# Designing a minibinder against an ABM domain-containing protein

The target is an ABM domain-containing protein from Actinomycetes.

Target sequence: MSTYIAVSHLQPKEGLRDQLIELLREFAVSMHAEPGGIHYSVHQPIDDPSGPLTVVQAYSSVEAFEEHDAWMRSNVPSLAALLASRPQPPVLHRQVPLSGHAKESFSA

Starting binder sequence: SKMPRYMVRYAEGFIELIEQNRGKIKDPDFVDEIIKLARELIEAIKNGSPSIKEVVKKLEKLVEKEKKKDKNLYVRVSQIFVNMAKGFAASQ

This is the structural model for those sequences.
Amino acid sequence: MSTYIAVSHLQPKEGLRDQLIELLREFAVSMHAEPGGIHYSVHQPIDDPSGPLTVVQAYSSVEAFEEHDAWMRSNVPSLAALLASRPQPPVLHRQVPLSGHAKESFSA
Amino acid sequence: SKMPRYMVRYAEGFIELIEQNRGKIKDPDFVDEIIKLARELIEAIKNGSPSIKEVVKKLEKLVEKEKKKDKNLYVRVSQIFVNMAKGFAASQ
Repeated sequence: MSTYIAVSHLQPKEGLRDQLIELLREFAVSMHAEPGGIHYSVHQPIDDPSGPLTVVQAYSSVEAFEEHDAWMRSNVPSLAALLASRPQPPVLHRQVPLSGHAKESFSA
Repeated sequence: SKMPRYMVRYAEGFIELIEQNRGKIKDPDFVDEIIKLARELIEAIKNGSPSIKEVVKKLEKLVEKEKKKDKNLYVRVSQIFVNMAKGFAASQ
């Protein structure tokens, strides 16, 4: 089964970083209700506490990602209000076959 | 199109999410009502009913009221469900 991932980099507005993190946590929980949603995680730079947040999203199919993207359109204004700049549109990547072995701790 | 089927499956996943986390939500009446309305939405979509917009408005009012008194993560996630349902209803 192939996994499809997208990686996004989101720069919060000054003073709104915690609000952005909380909204992204809400999106991560909501995505688990979506058919074909596999993973949604939010990460911060180790050495740049004011730098962009990185979001890793994984889907079971291109269709699942496209449906997520279309349905999230109603939530984009809330997200955009917290961002210093418009992010690059996410680019979907297909997993290279047989390259997905992970130790159990990745999701724990 | 695939949008009605996808919305139905998303609503089913939302119901399961709320059921699995009902112990984290202060108000059990909210849990019961949000699930009831989500099921009504599913039925309205499956039947092609003109009531879809009415059900979405009920969902919106319910979540708006609950957000005033409970900042719980799953109450806030319910707002995301409402936003997506509104987008679906507007496209119908």

All structures and binding outcomes here are computed predictions, and none has been measured in an experiment.

## Around target W71 and V29

The model estimates that Y10T, in binder helix 1, leaves binding about unchanged. The tyrosine hydrogen-bonds to target S30 and rests against A33 and E34, while threonine gives these up and touches target W71 instead. The new contact may offset the losses. The starting design remains the parent.

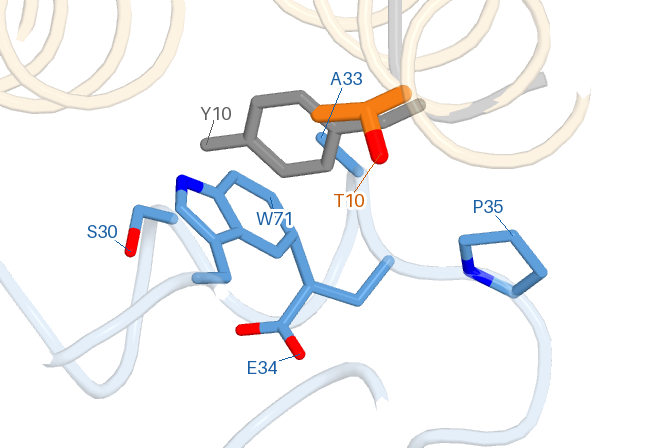
Y10T beside target S30, A33, E34 and W71, with the old side chain gray, the new one orange and target residues blue. Dashes in these pictures mark polar contacts in a single prediction; the text follows the consensus of the predictions, so the two can differ.

Carrying M84I in helix 4, the binder is predicted to attach about as firmly as the parent. Methionine reaches target W71 and M72, whereas the shorter, branched isoleucine keeps only W71. Binder K2 also loses its salt bridge to target E63. Neither lost contact seems essential, and the parent stays.

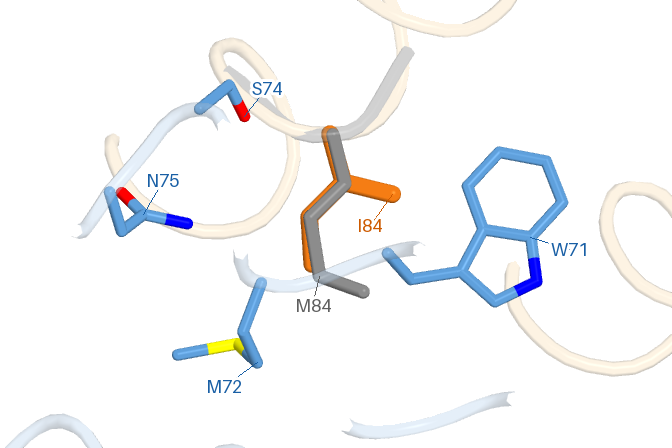
M84I with target W71, M72, S74 and N75.

Next to the parent, the L17I + Y74H variant binds far worse in the model. Binder L17 in helix 1 and Y74 in helix 4 both cover target V29, and the variant has no reliable docked position. Changing the leucine's shape or making the ring smaller and more polar could spoil this hydrophobic patch. Neither replacement is kept.

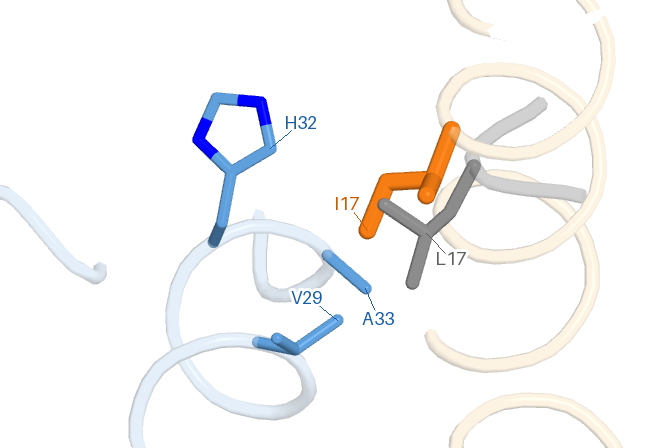
L17I with target V29, H32 and A33.

Predicted affinity following M84A turns out higher. Alanine still touches target W71 but no longer reaches M72, and binder M7 loses its contact with W71. Fewer contacts do not explain a gain, though a small nonpolar side chain may let helix 4 sit more comfortably against the tryptophan. This variant becomes the parent.

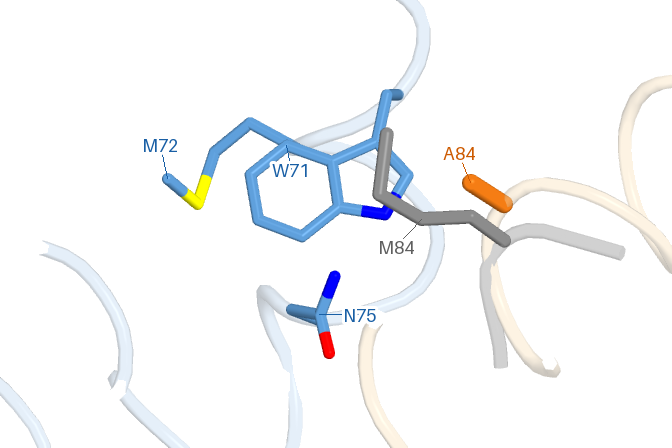
M84A with target W71, M72 and N75.

## The target's P35 loop and the N75 region

Grafting R9W + I80S onto the parent greatly loosens its predicted grip. Binder R9 lies against target P35, and I80 in helix 4 nestles among target E26, F27, S30 and W71. The model cannot place the variant with confidence. Losing that central hydrophobic side chain is a plausible cause, but the bulky tryptophan may contribute too. Both are dropped.

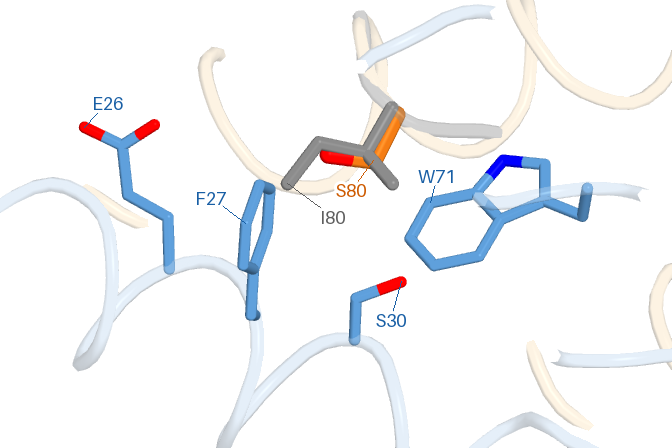
I80S laid onto the parent's pose, with target E26, F27, S30 and W71.

The Y6H + G13R variant, with both replacements in helix 1, is expected to bind much more weakly than the parent. Binder Y6 hydrogen-bonds to target E34 and touches P35 and E67, of which histidine keeps only E67. Where glycine merely grazes target A33, arginine leans on it and hydrogen-bonds to the backbone of H32 and A33. New hydrogen bonds evidently do not guarantee a better design, and the pair is discarded.

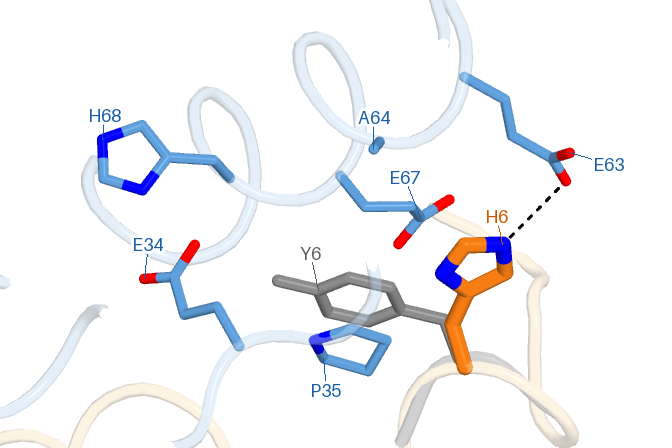
Y6H with target E34, P35, E63, E67 and neighboring residues.

The model estimates that Y6W alone sharply diminishes binding. The tyrosine's contacts with target E34, P35 and E67 give way to an uncertain pose. Tryptophan lacks the hydroxyl, and its broad, rigid ring may fit poorly here, so aromatic character alone is not enough. The parent keeps Y6.

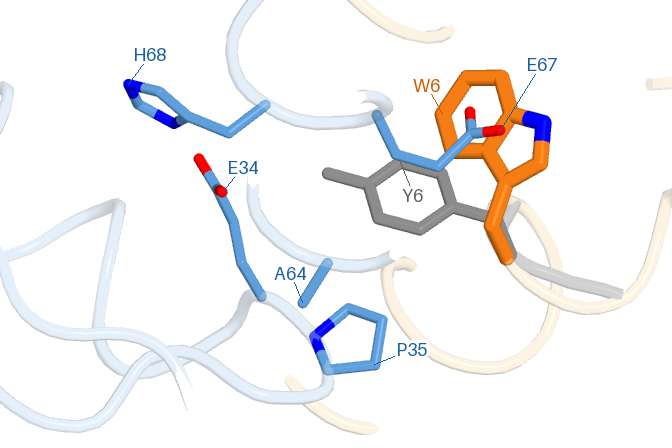
Y6W laid onto the parent's pose, with target E34, P35, E67 and H68.

Carrying N83I in helix 4, the binder should attach less firmly, according to the prediction. The asparagine hydrogen-bonds to target N75. Isoleucine still touches N75, but its hydrocarbon side chain cannot pair with the amide, which probably accounts for the decline. N83 stays.

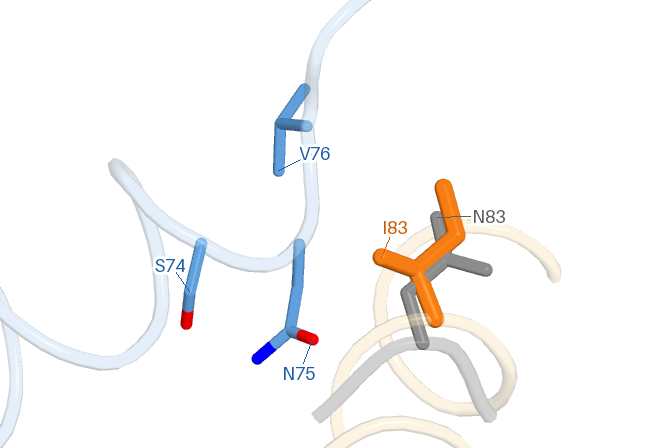
N83I with target S74, N75 and V76.

## The acidic patches and the center of the interface

Next to the parent, the L73S variant is modelled to bind better. Leucine, in helix 4, rests against target E26, while serine makes no lasting target contact. In helix 1, M3 now meets target A70, Y6 gains a backbone hydrogen bond with W71, and R9 forms a salt bridge with E67. Binder Y6 leaves target P35, L17 leaves V29, and R76 loses its salt bridge to E22. The gain may come from this resettling more than from serine itself. This is the new parent.

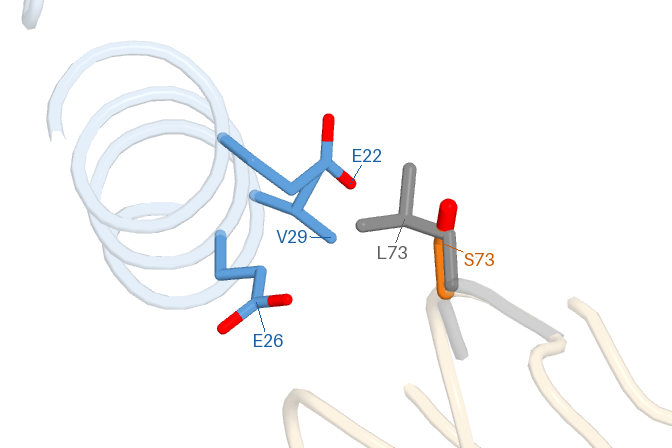
L73S with target E22, E26 and V29.

Computed affinity following R9K + Y10V turns out far lower. Binder R9 touches target P35 and pairs with E67, while Y10 hydrogen-bonds to S30 and contacts A33 and W71. No dependable pose remains. Lysine keeps the charge but lacks arginine's broad hydrogen-bonding group, and valine has no hydroxyl. Since threonine was tolerated at position 10 in an earlier parent, losing the ring need not be the cause. Neither is retained.

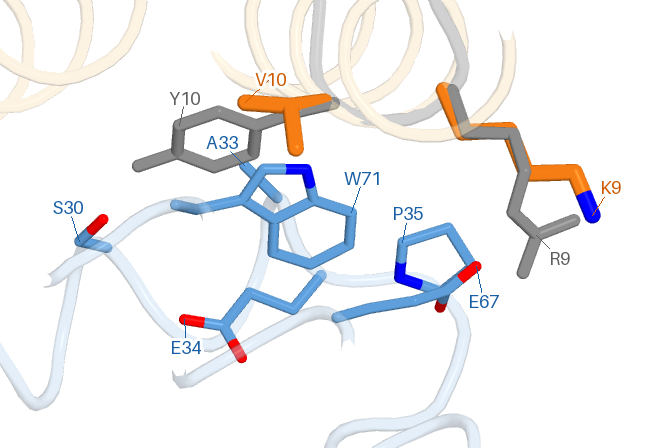
R9K + Y10V laid onto the parent's pose, with target S30, A33, P35, E67 and W71.

Grafting Y6N onto the parent badly weakens its modelled hold on the target. Binder Y6 now lies along target E63 and E67 and has a backbone hydrogen bond with W71. With asparagine, the model finds no convincing placement, perhaps because the side chain is too short to span this surface. The parent is unchanged.

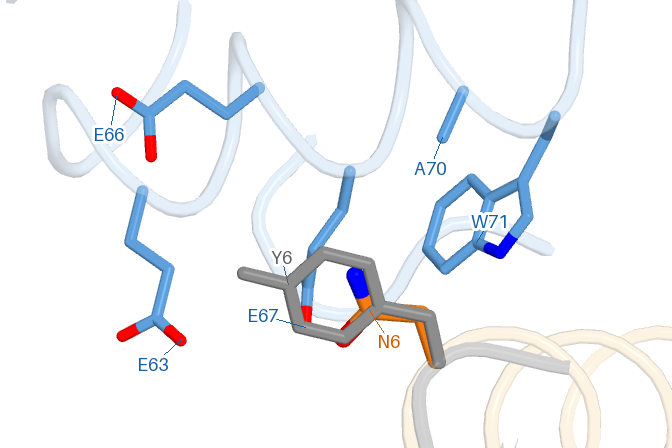
Y6N laid onto the parent's pose, with target E63, E67, A70 and W71.

The R76H variant is predicted to show far weaker binding than the parent. This helix 4 arginine lies against target E26 and forms a salt bridge with it, and with histidine the docking becomes uncertain. Histidine is shorter and mostly neutral, so it likely cannot satisfy the glutamate. R76 is kept.

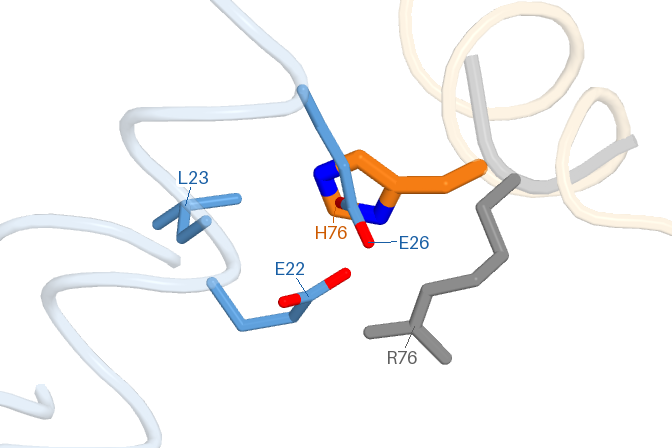
R76H laid onto the parent's pose, with target E22, L23 and E26.

The model estimates that I80V greatly reduces binding. Binder I80 touches target E26, F27, S30, M72 and N75, and has a backbone hydrogen bond with N75. Valine retains only F27 and S30, and binder Y6 loses its hydrogen bond with target W71. Removing one carbon apparently leaves this central site underfilled, so isoleucine stays.

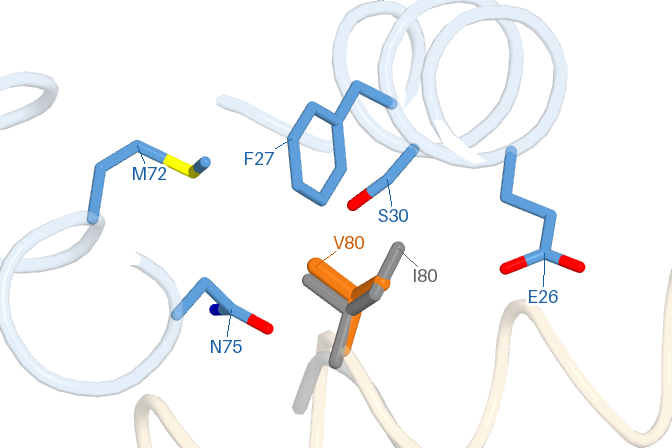
I80V with target E26, F27, S30, M72 and N75.

Carrying A84S, the binder is expected to attach much less firmly. Serine touches target W71 just as alanine does, but the surroundings shift. Binder K2 and Y6 pick up target E63 and P35, while the Y6 hydrogen bond to W71, the R9 salt bridge to E67 and the I80 contact with M72 all disappear. Methionine, isoleucine and alanine are all accommodated here, which suggests that this spot disfavors a polar group. A84 remains.

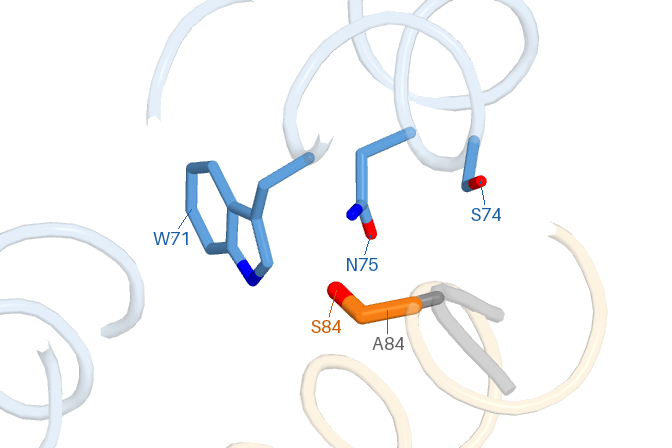
A84S with target W71, S74 and N75.

## Binder helix 1 and the edges of the interface

Next to the parent, the Y6R + S73L variant binds better in the prediction. Arginine keeps the tyrosine's contact with target E67 and the backbone hydrogen bond with W71, and trades E63 for packing against W71. Its long, flexible, positive side chain plausibly suits this acidic area, although it forms no salt bridge. The restored leucine covers target E26 and V29, binder L17 returns to V29, and R76 regains its salt bridge to E22. Removing this leucine helped earlier, so its value may depend on context, and neither replacement can take sole credit. Both pass into the new parent.

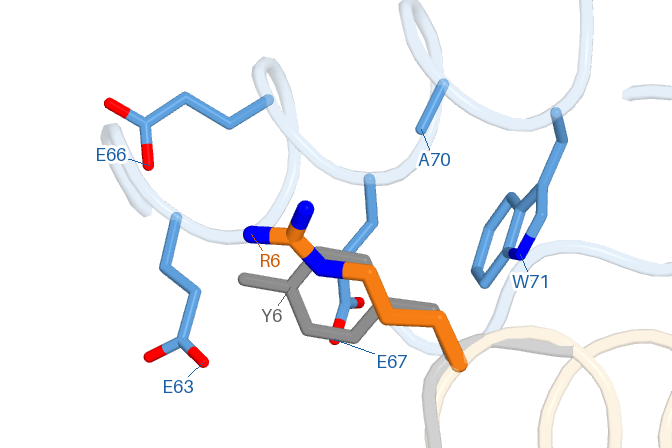
Y6R with target E63, E66, E67, A70 and W71.

Predicted affinity following Y10R + N72D turns out much lower. Arginine keeps the hydrogen bond to target S30 and the W71 contact but loses A33 and E34. Binder position 72, in a loop, has no steady target contact as either residue. Binder L17 gains target A33 and I80 gains W71, but M3 leaves A70 and R6 loses both links to W71. Helix 1 may be dislodged, or the added aspartate may be repelled by the acidic target. The pair is dropped.

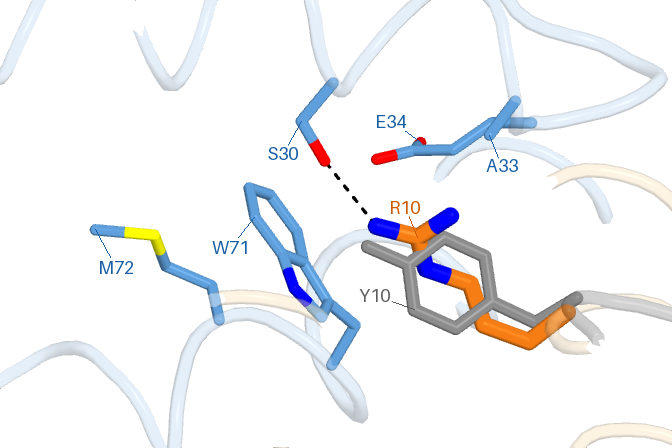
Y10R with target S30, A33, E34, W71 and M72.

Grafting M7R + R9L onto the parent severely loosens its computed grip. Binder M7 only brushes target W71, while R9 touches P35 and pairs with E67. The variant cannot be docked with any certainty. Leucine cannot form that salt bridge, and a charge at position 7 may sit poorly near the tryptophan. The parent stands.

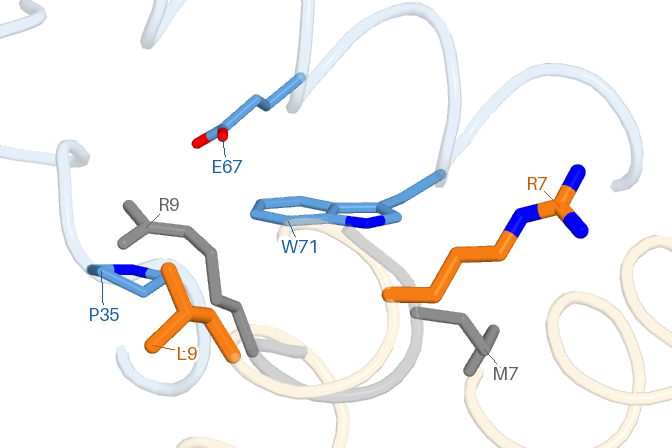
M7R + R9L laid onto the parent's pose, with target P35, E67 and W71.

The K57E + N83R variant is expected to show far weaker binding than the parent. Binder K57, in helix 3, has no lasting target contact, whereas N83 touches target S74 and N75 and hydrogen-bonds to N75. The variant's pose is unreliable. Arginine may be too long to reproduce that pairing, though the charge reversal at position 57 could also matter. Neither is adopted.

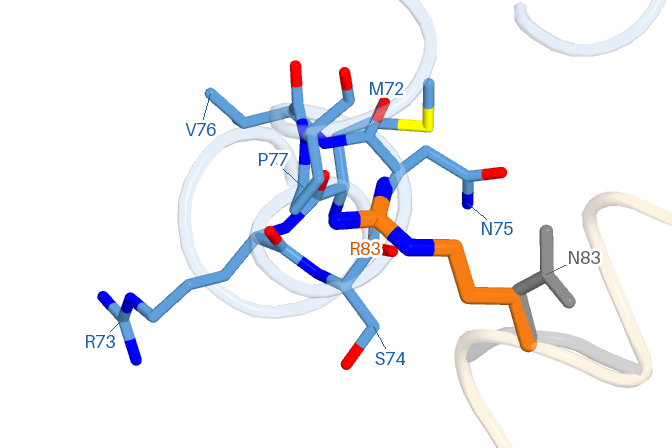
N83R laid onto the parent's pose, with target M72, S74, N75 and neighboring residues.

## What this target wants from a binder

The best design differs from the start by Y6R + M84A, since position 73 has returned to leucine. It is predicted to bind far better than the start, with a confidently modelled interface.

Final binder sequence: SKMPRRMVRYAEGFIELIEQNRGKIKDPDFVDEIIKLARELIEAIKNGSPSIKEVVKKLEKLVEKEKKKDKNLYVRVSQIFVNAAKGFAASQ

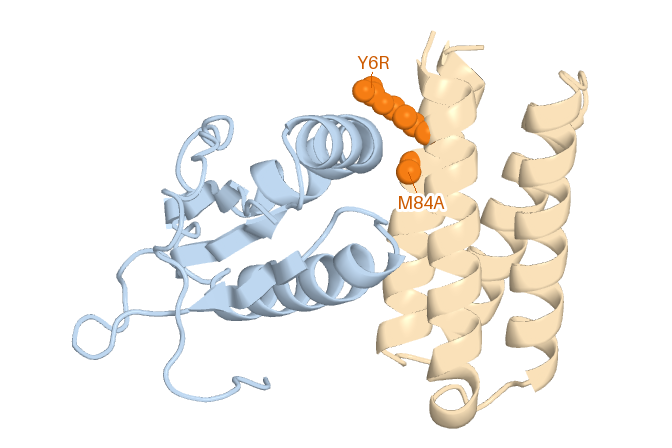
The final complex, with the target pale blue, the binder pale orange and side chains that differ from the start as orange spheres.

On binder helix 4, the predictions favor isoleucine at 80 against target F27 and M72, and small, nonpolar alanine at 84 against W71. They also favor arginine at 76 for target E22 and E26, and asparagine at 83 to hydrogen-bond with N75. Binder L17, L73, Y74 and V77 cover target V29, although position 73 also accepts serine and V77 was never varied.

On helix 1, the predictions favor a long side chain at 6 along target E67 and W71, with arginine faring best when paired with L73. Binder R9 supplies a salt bridge to target E67, though it was never replaced alone. Y10 hydrogen-bonds to target S30, but threonine did about as well in the starting design.

The predictions argue against shrinking binder I80, placing serine at 84, swapping R76 for histidine, removing the hydrogen bond at 83, or putting tryptophan or a short polar residue at 6.